User: A leucine on one helix of the target, an acyl carrier protein from Pedobacter, sits cradled by the heavy-chain loops of an antibody Fv.

The target is: MEEHKFLINFSKQFDETDPELIKIDTNFRELDEWSSLTALSVMAMSDTEYGVNLTAEDLGKSSTLADIYRIIKGKL

The starting Fv is: VH: QVQLQESGPGLVKPSETLSLTCSVSGGGFTKAQLTWIRQPPGKGLEWVGYIFSKRIIEYNPSLKSRITISVAPSKNHFSLELTSMTAADTAVYYCARRQLKNLRIQDYWGQGTLVTVSS VL: DIVMTQSPVSLPVTPGEPASISCNSSQSLDEPNGESSLDWYLQKPGQSPKLMIYLFSKRYFGVPDRFSGSGSGTDFTLKISRVEAEDVGVYYCMQDSLLPFTFGPGTRVDIK

Modelled complex:
């Protein structure tokens, strides 16, 4: 699982968020577009792209994209 | 343009299983939150559960052991099964679809269908 | 579970006058991005609920600008600047911050 590709896949879940704001140390909860629906899109992306069940609990314990990346990578 | 319509029996006997279907026209299931909500006569609204993007399913814990939500994407349907019905389950059942696209929320509800549990 | 409460239970209104409905949650609905996970629905007599306001303050498409939402934390308000006859019905707040999603008990708005 490559970090750069993960950042691209994550950024695709957003319609207006500038992809350059999506970096590994970004706090995703502070993004203007973050909401319950974008959270669900990220969870669905984890399943479709990586075959990993990223749960609401996993997201609740996470603050940065690095946190999400580590969770997905650890479940591969 | 998106339209939802509930269908199923209006009368269910105690201990039997309720099966409801929601037909969805004018919208797909990808990145869509498909929800069941119910309203007992003269009372407020209760969230039953949802399925998101055909994959992510969540149920109200109060109903979790009795409930199954599923999709039939090729038929543009999603369904609710609720087992072991009692009088407390008498309600109008609504299906709803929510989607975020191009920063615009789409939120559509069916008309609702009354389900009465009676011996 | 997050318990939602609303006041008043019943709100008789005179057309042309302002109206205000309160919603309170048992815990904060705030998100770090400055939004709050609170929606407002209107259920007109004999109809299904219709979304009016989402993310505490955003008007749904087609909702007149006389409707506004505000608040933060546990305290939220729906305001109607000038009530019209078509605004009658039951208003529900709903939170989708924490599962299970929960609704307030409703506020009935009727013409005096």
């Amino acid at each position: 699982m490559e970090e750069h590709k993960f950042l691209i896949n994550f950024s695709k879940q957003f319609d207006e968020t500038d992809p350059e704001l999506i970096k590994i140390d970004t706090n995703f909860r502070e993004l203007d577009e973050w909401s319950s629906l974008t959270a669900l899109s990220v969870m669905a992306m984890s399943d479709t792209e990586y075959g990993v069940n990223l749960t609401a609990e996993d997201l609740g314990k996470s603050s940065t994209l690095a946190d999400i990346y580590r969770i997905i990578k650890g479940k591969l | 343009q998106v339209q939802l319509q509930e269908s199923g029996p209006g009368l269910v006997k105690p201990s039997e299983t309720l099966s409801l279907t929601c037909s969805v026209s004018g919208g797909g299931f990808t990145k869509a939150q498909l929800t069941w909500i119910r309203q007992p006569p003269g009372k407020g609204l209760e969230w039953v559960g949802y399925i998101f993007s055909k994959r992510i399913i969540e149920y109200n814990p109060s109903l979790k052991s009795r409930i199954t939500i599923s999709v039939a994407p090729s038929k543009n349907h999603f369904s609710l099964e609720l087992t072991s019905m009692t009088a407390a389950d008498t309600a109008v059942y609504y299906c709803a679809r929510r989607q975020l696209k191009n920063l615009r929320i789409q939120d559509y509800w069916g008309q609702g269908t009354l389900v009465t549990v009676s011996s | 579970d997050i318990v939602m409460t609303q006041s008043p239970v019943s709100l008789p209104v005179t057309p042309g006058e302002p109206a205000s409905i309160s919603c309170n949650s048992s815990q904060s609905l705030d998100e770090p991005n400055g939004e709050s996970s609170l929606d407002w629905y209107l259920q007109k007599p004999g109809q299904s609920p219709k979304l009016m306001i989402y993310l505490f303050s955003k008007r749904y498409f087609g909702v007149p600008d006389r409707f506004s939402g505000s608040g933060s934390g546990t305290d939220f308000t729906l305001k109607i600047s000038r009530v019209e006859a078509e605004d009658v019905g039951v208003y529900y707040c709903m939170q989708d911050s924490l599962l299970p999603f929960t609704f307030g008990p409703g506020t009935r708005v009727d013409i005096k």

How should I read what follows?

Advisor: Every structure and change in binding here is a computer prediction, not an observation. H: and L: mark the antibody's heavy and light chains, each numbered sequentially; unprefixed residues are the target's.

User: Do H:phenylalanine 52 to leucine, L:asparagine 33 to serine and L:aspartate 96 to glutamate weaken binding?

Advisor: Yes, predicted binding is far weaker. Originally H:Phe52 rests against Leu37, Leu40 and Ser41, L:Asn33 hydrogen-bonds to the backbone of Leu31 and Trp34, and L:Asp96 bonds to Ser36. The variant has no reliable placement, so the cause stays open.

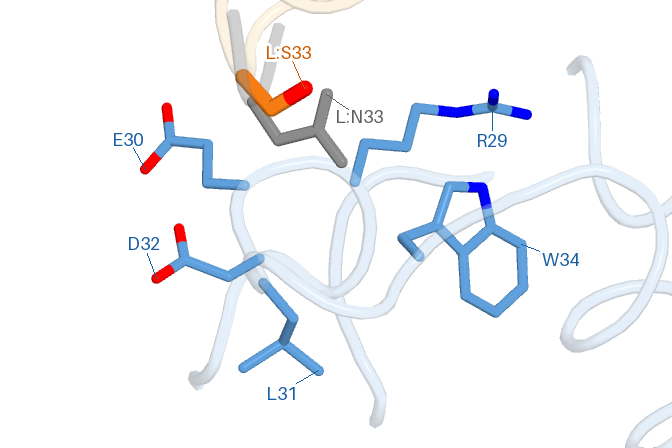
L:asparagine 33 to serine, overlaid on the earlier pose near Leu31 and Trp34, with the old side chain gray, the new orange and the target blue. Each close-up shows one of several predicted models, with close polar atoms joined by dashes; the discussion ignores those that don't recur across predictions.

User: Is the variant with H:leucine 100 to phenylalanine, H:leucine 103 to tyrosine and L:asparagine 33 to phenylalanine stronger or weaker than the running best?

Advisor: Much weaker in the model, again without a trustworthy pose. The original leucines touch Leu37, Glu16 and Glu33. A phenyl ring cannot make L:Asn33's side-chain hydrogen bonds, which may contribute.

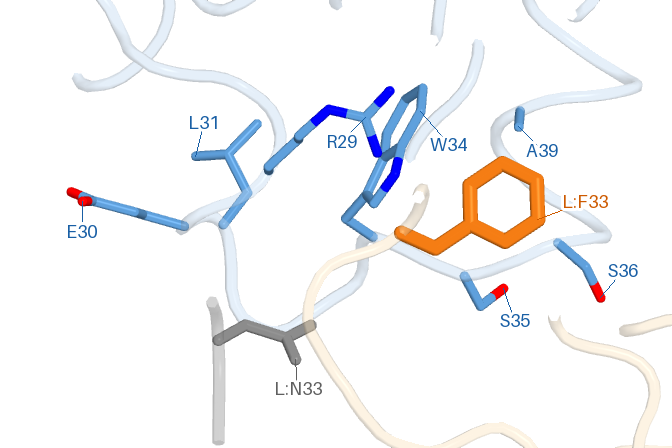
L:asparagine 33 to phenylalanine, overlaid on the earlier pose near Glu30, Leu31 and Trp34.

User: Would H:phenylalanine 52 to tyrosine with H:leucine 100 to phenylalanine improve the binder?

Advisor: Probably not; it looks worse. H:Tyr52 gains Ala44 but loses Leu37, and H:Ile56 loses Leu40. H:Phe100 merely keeps its Leu37 contact. The extra bulk may unsettle this hydrophobic patch.

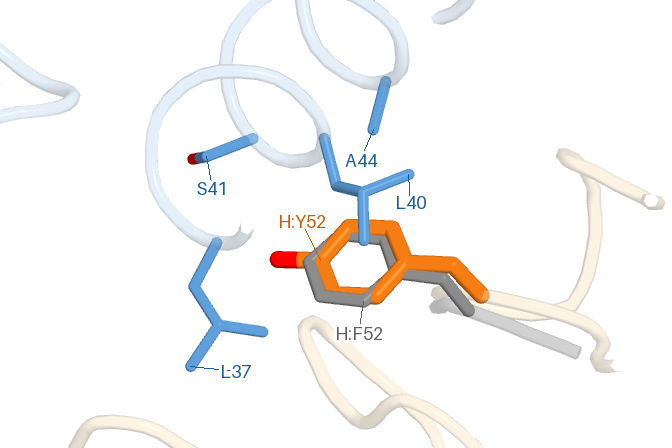
H:phenylalanine 52 to tyrosine, with Leu37, Leu40, Ser41 and Ala44.

User: Do H:glutamine 33 to leucine and H:leucine 100 to arginine cost any binding?

Advisor: No, they bring a predicted gain and become the running best. Both positions previously lean on Leu37 alone. H:Leu33 adds Leu40, a natural nonpolar partner. H:Arg100 lies along Leu37 and Thr38 while forming salt bridges with Asp15 and Glu33. Either replacement could be responsible.

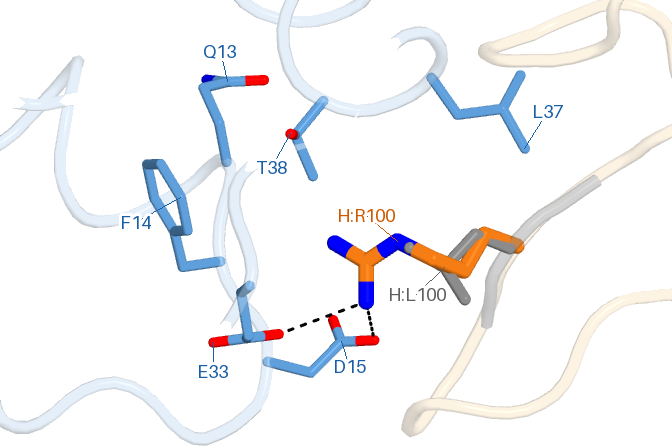
H:leucine 100 to arginine, with Asp15, Glu33, Leu37 and Thr38.

User: Together, H:asparagine 102 to arginine, L:glutamate 35 to arginine and L:serine 37 to aspartate would impair recognition. True?

Advisor: Not true; predicted recognition improves, and all three carry forward. L:Arg35 forms a salt bridge with Asp32, which the like-charged glutamate only grazes. L:Asp37 hydrogen-bonds to Ser36's side chain and backbone, where serine has no stable contact. H:Arg102 loses a backbone bond to Asp15, so the light chain seems the likelier source.

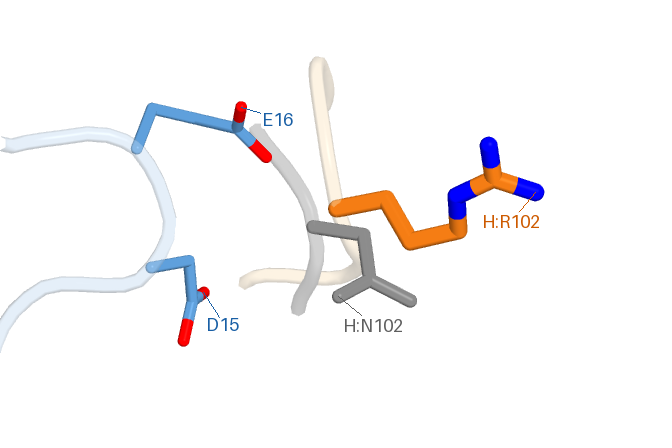
H:asparagine 102 to arginine, with Asp15 and Glu16.

User: I wonder whether H:arginine 100 to leucine, H:arginine 102 to asparagine and L:arginine 35 to glutamate make a weaker binder.

Advisor: Yes, far weaker by prediction. H:Asn102 regains the Asp15 bond, but the salt bridges to Asp15, Glu33 and Asp32 vanish, as does H:Arg100's bond to the Gln13 backbone. This acidic surface appears to reward well-placed positive charge.

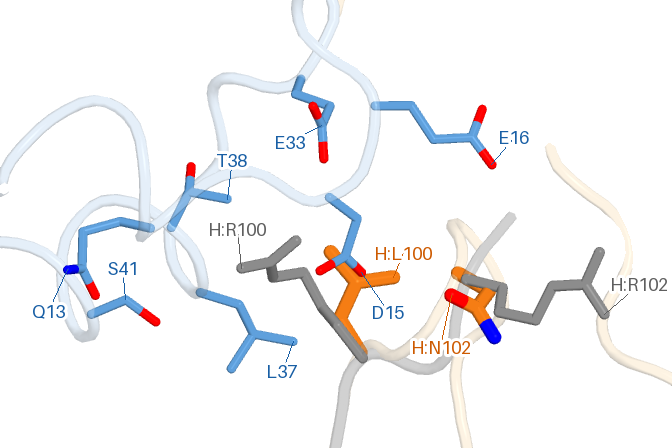
H:arginine 100 to leucine and H:arginine 102 to asparagine, with Asp15, Glu33 and Leu37.

User: Which describes H:arginine 102 to glutamine, H:leucine 103 to glycine and L:phenylalanine 101 to tyrosine: stronger or weaker?

Advisor: Stronger, as modelled, giving a new running best. H:Gln102 and H:Gly103 both bond to Asp15 through their backbones, replacing a glancing arginine contact and leucine's packing against Glu16. Glycine's flexibility may let the loop settle closer. L:Tyr101 only brushes Ser36 and Leu40.

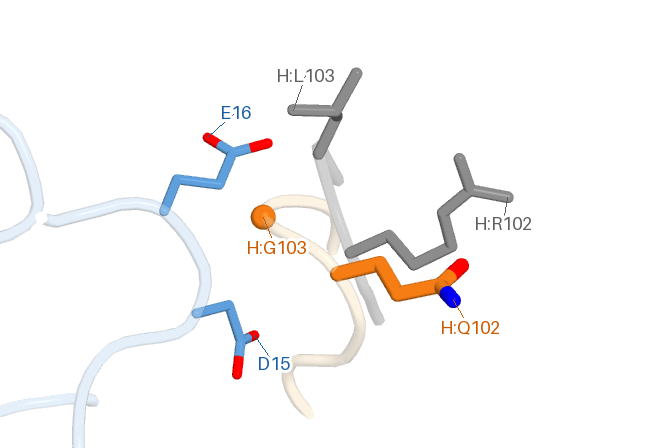
H:arginine 102 to glutamine and H:leucine 103 to glycine, with Asp15 and Glu16.

User: Would H:leucine 33 to methionine and L:tyrosine 101 to glycine make it better?

Advisor: Probably not; it looks worse. Methionine only skims Leu37 and Leu40, where leucine fits closely. Glycine gives up tyrosine's light contacts, and L:Asp96 loses its bond to Ser36.

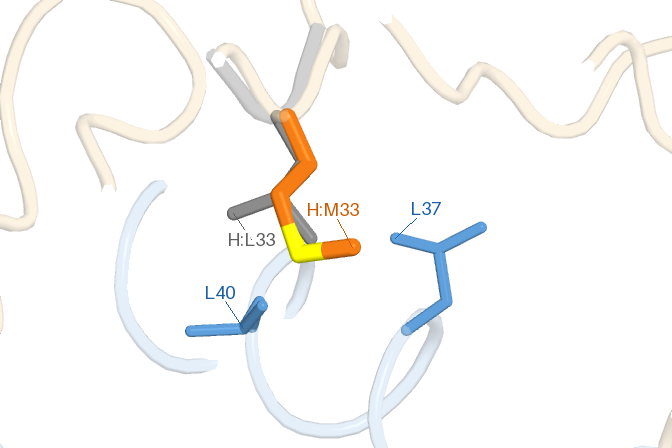
H:leucine 33 to methionine, with Leu37 and Leu40.

User: Is there a cost to H:arginine 100 to leucine, H:glutamine 102 to arginine and L:asparagine 33 to glycine?

Advisor: Yes, computed binding falls. H:Arg102 keeps the Asp15 backbone bond, but H:Leu100 cannot form salt bridges, and L:Gly33 loses asparagine's bonds to Arg29, Leu31 and Trp34. Either loss could matter.

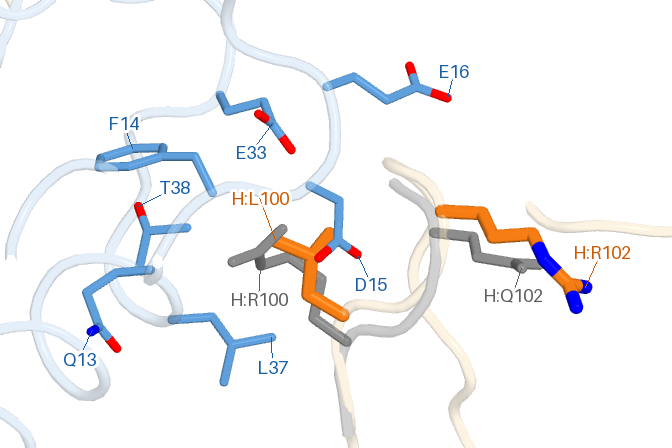
H:arginine 100 to leucine and H:glutamine 102 to arginine, with Asp15, Glu33 and Leu37.

User: True or false: H:arginine 55 to phenylalanine, H:lysine 101 to asparagine and L:proline 32 to lysine would impair recognition?

Advisor: False; predicted recognition stays about level, and the running best stands. H:Phe55 trades the Asp47 salt bridge for packing against Ala44 and Asp47. L:Lys32 touches Glu30 as well as Arg29, while H:Asn101 stays marginal near Asp15. That bridge may be dispensable.

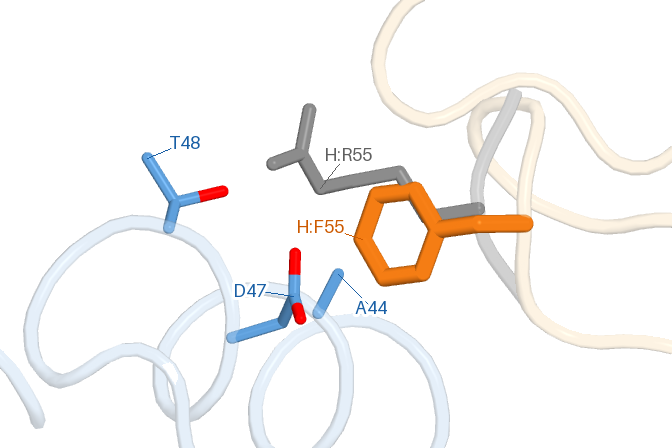
H:arginine 55 to phenylalanine, with Ala44, Asp47 and Thr48.

User: Might H:tyrosine 50 to proline and H:isoleucine 105 to lysine weaken binding?

Advisor: Yes, greatly, in the prediction. Tyrosine's contact with Leu40 and isoleucine's slight one with Leu37 disappear, and H:Ile56 leaves Met43 and Ala44. Proline may distort the strand, and lysine may sit poorly beside nonpolar residues.

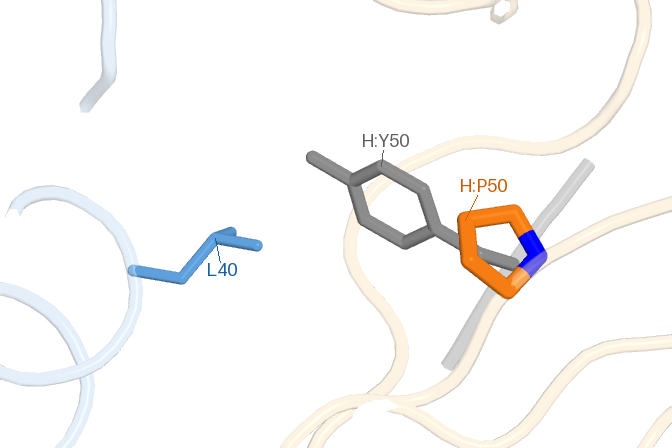
H:tyrosine 50 to proline, with Leu40.

User: Stronger or weaker with H:arginine 100 to phenylalanine, L:glutamate 31 to valine and L:leucine 55 to threonine?

Advisor: Far weaker, as computed. H:Phe100 retains only Leu37, L:Val31 loses a salt bridge to Arg29, and L:Thr55 drops a faint Ser35 contact. L:Arg35's bridge to Asp32 also goes. Nonpolar contact apparently cannot replace these charge pairs.

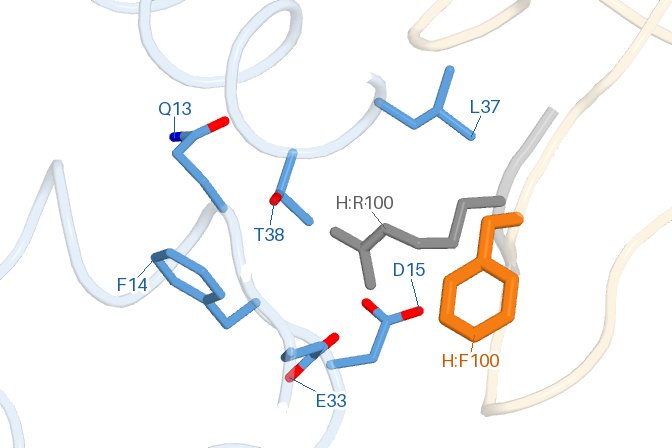
H:arginine 100 to phenylalanine, with Asp15, Glu33 and Leu37.

User: Would H:serine 53 to isoleucine and H:arginine 55 to lysine help?

Advisor: Probably not; the model ranks it lower. Lysine keeps the Asp47 salt bridge, though with less packing. Isoleucine presses on Ala44, which serine barely reaches, and H:Phe52 loses Leu37, perhaps nudged by its larger neighbor.

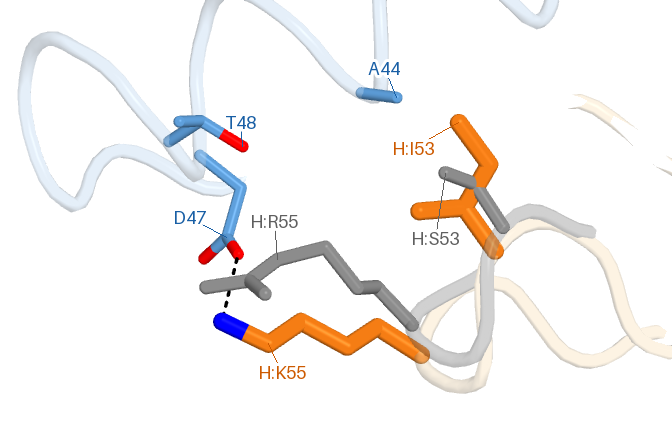
H:serine 53 to isoleucine and H:arginine 55 to lysine, with Ala44 and Asp47.

User: Do L:aspartate 37 to glutamate and L:leucine 55 to methionine cost anything?

Advisor: No, predicted binding roughly holds, though neither is kept. Glutamate reproduces aspartate's bonds to Ser36, suggesting that either carboxylate serves. Methionine, like leucine, just grazes Ser35. L:Glu31's bridge to Arg29 lapses, while H:Ile56 regains Leu40.

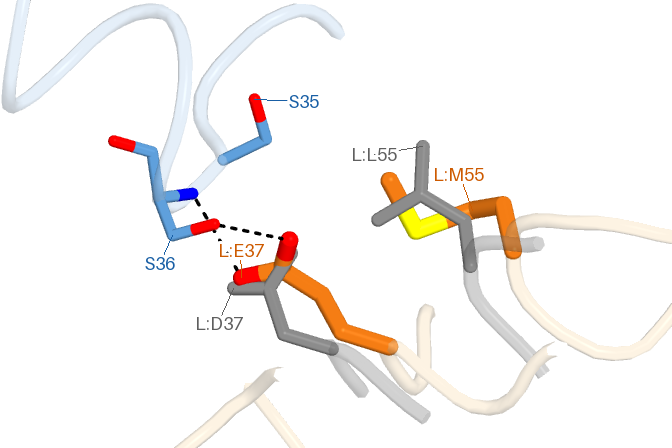
L:aspartate 37 to glutamate and L:leucine 55 to methionine, with Ser35 and Ser36.

User: H:glutamine 102 to histidine with L:glutamate 31 to aspartate would impair recognition. True?

Advisor: True, according to the model. Histidine keeps the backbone bond to Asp15. The shorter aspartate loses the Arg29 bridge, and L:Asn33 loses its bonds to Leu31 and Trp34. Since the previous step tolerates losing that bridge, the wider loop rearrangement may matter more.

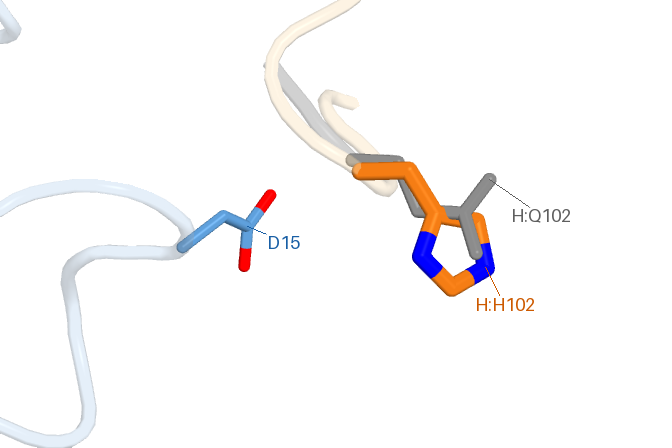
H:glutamine 102 to histidine, with Asp15.

User: Do H:arginine 55 to leucine and H:glutamine 99 to leucine make a weaker binder?

Advisor: Not weaker, just about equivalent in prediction, so the running best stays. H:Leu55 exchanges the salt bridge for packing on Ala44 and Asp47, as phenylalanine does. H:Leu99, like glutamine, hardly meets Leu37.

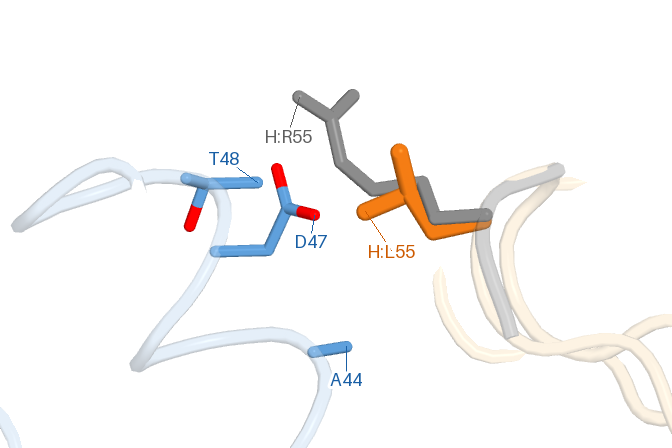
H:arginine 55 to leucine, with Ala44, Asp47 and Thr48.

User: Are H:arginine 100 to leucine, H:glutamine 102 to arginine and L:aspartate 37 to serine stronger or weaker together?

Advisor: Weaker, by prediction. H:Leu100 touches only Leu37, and L:Ser37 lets go of Ser35 and Ser36. H:Arg102 retains the Asp15 backbone bond but does not replace the missing salt bridges, so where the charge sits seems to count.

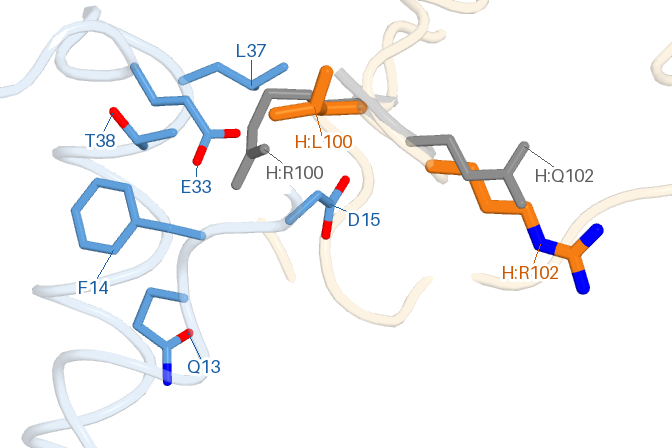
H:arginine 100 to leucine and H:glutamine 102 to arginine, with Asp15, Glu33 and Leu37.

User: Which design comes out best overall?

Advisor: The one combining H:Leu33, H:Arg100, H:Gln102, H:Gly103, L:Arg35, L:Asp37 and L:Tyr101. It is predicted to bind far better than the start, with a confidently modelled interface.

Its sequence is: VH: QVQLQESGPGLVKPSETLSLTCSVSGGGFTKALLTWIRQPPGKGLEWVGYIFSKRIIEYNPSLKSRITISVAPSKNHFSLELTSMTAADTAVYYCARRQRKQGRIQDYWGQGTLVTVSS VL: DIVMTQSPVSLPVTPGEPASISCNSSQSLDEPNGRSDLDWYLQKPGQSPKLMIYLFSKRYFGVPDRFSGSGSGTDFTLKISRVEAEDVGVYYCMQDSLLPYTFGPGTRVDIK

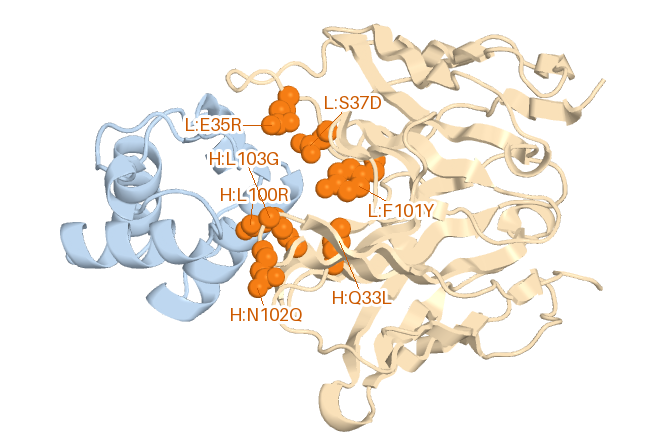
The final complex, with the target pale blue, the binder pale orange and side chains that differ from the start as orange spheres.

User: What does this target want from a binder?

Advisor: The predictions favor a hydrophobic center ringed by polar partners, though every step combines replacements, so individual roles are inferred. H:Leu33, H:Tyr50 and H:Phe52 cover Leu37 and Leu40. Arginine suits H:100, facing Asp15 and Glu33, and L:35, facing Asp32. Ser36 favors a carboxylate at L:37, while L:Asn33 holds the target's loop backbone and L:Glu31 reaches Arg29. H:Gln102 and H:Gly103 offer their backbones to Asp15, and H:55 tolerates arginine or a hydrophobic side chain.

The predictions argue against combinations that put a nonpolar residue at H:100, strip L:33 of its amide, add bulk at H:52 or H:53, or place proline at H:50 and lysine at H:105.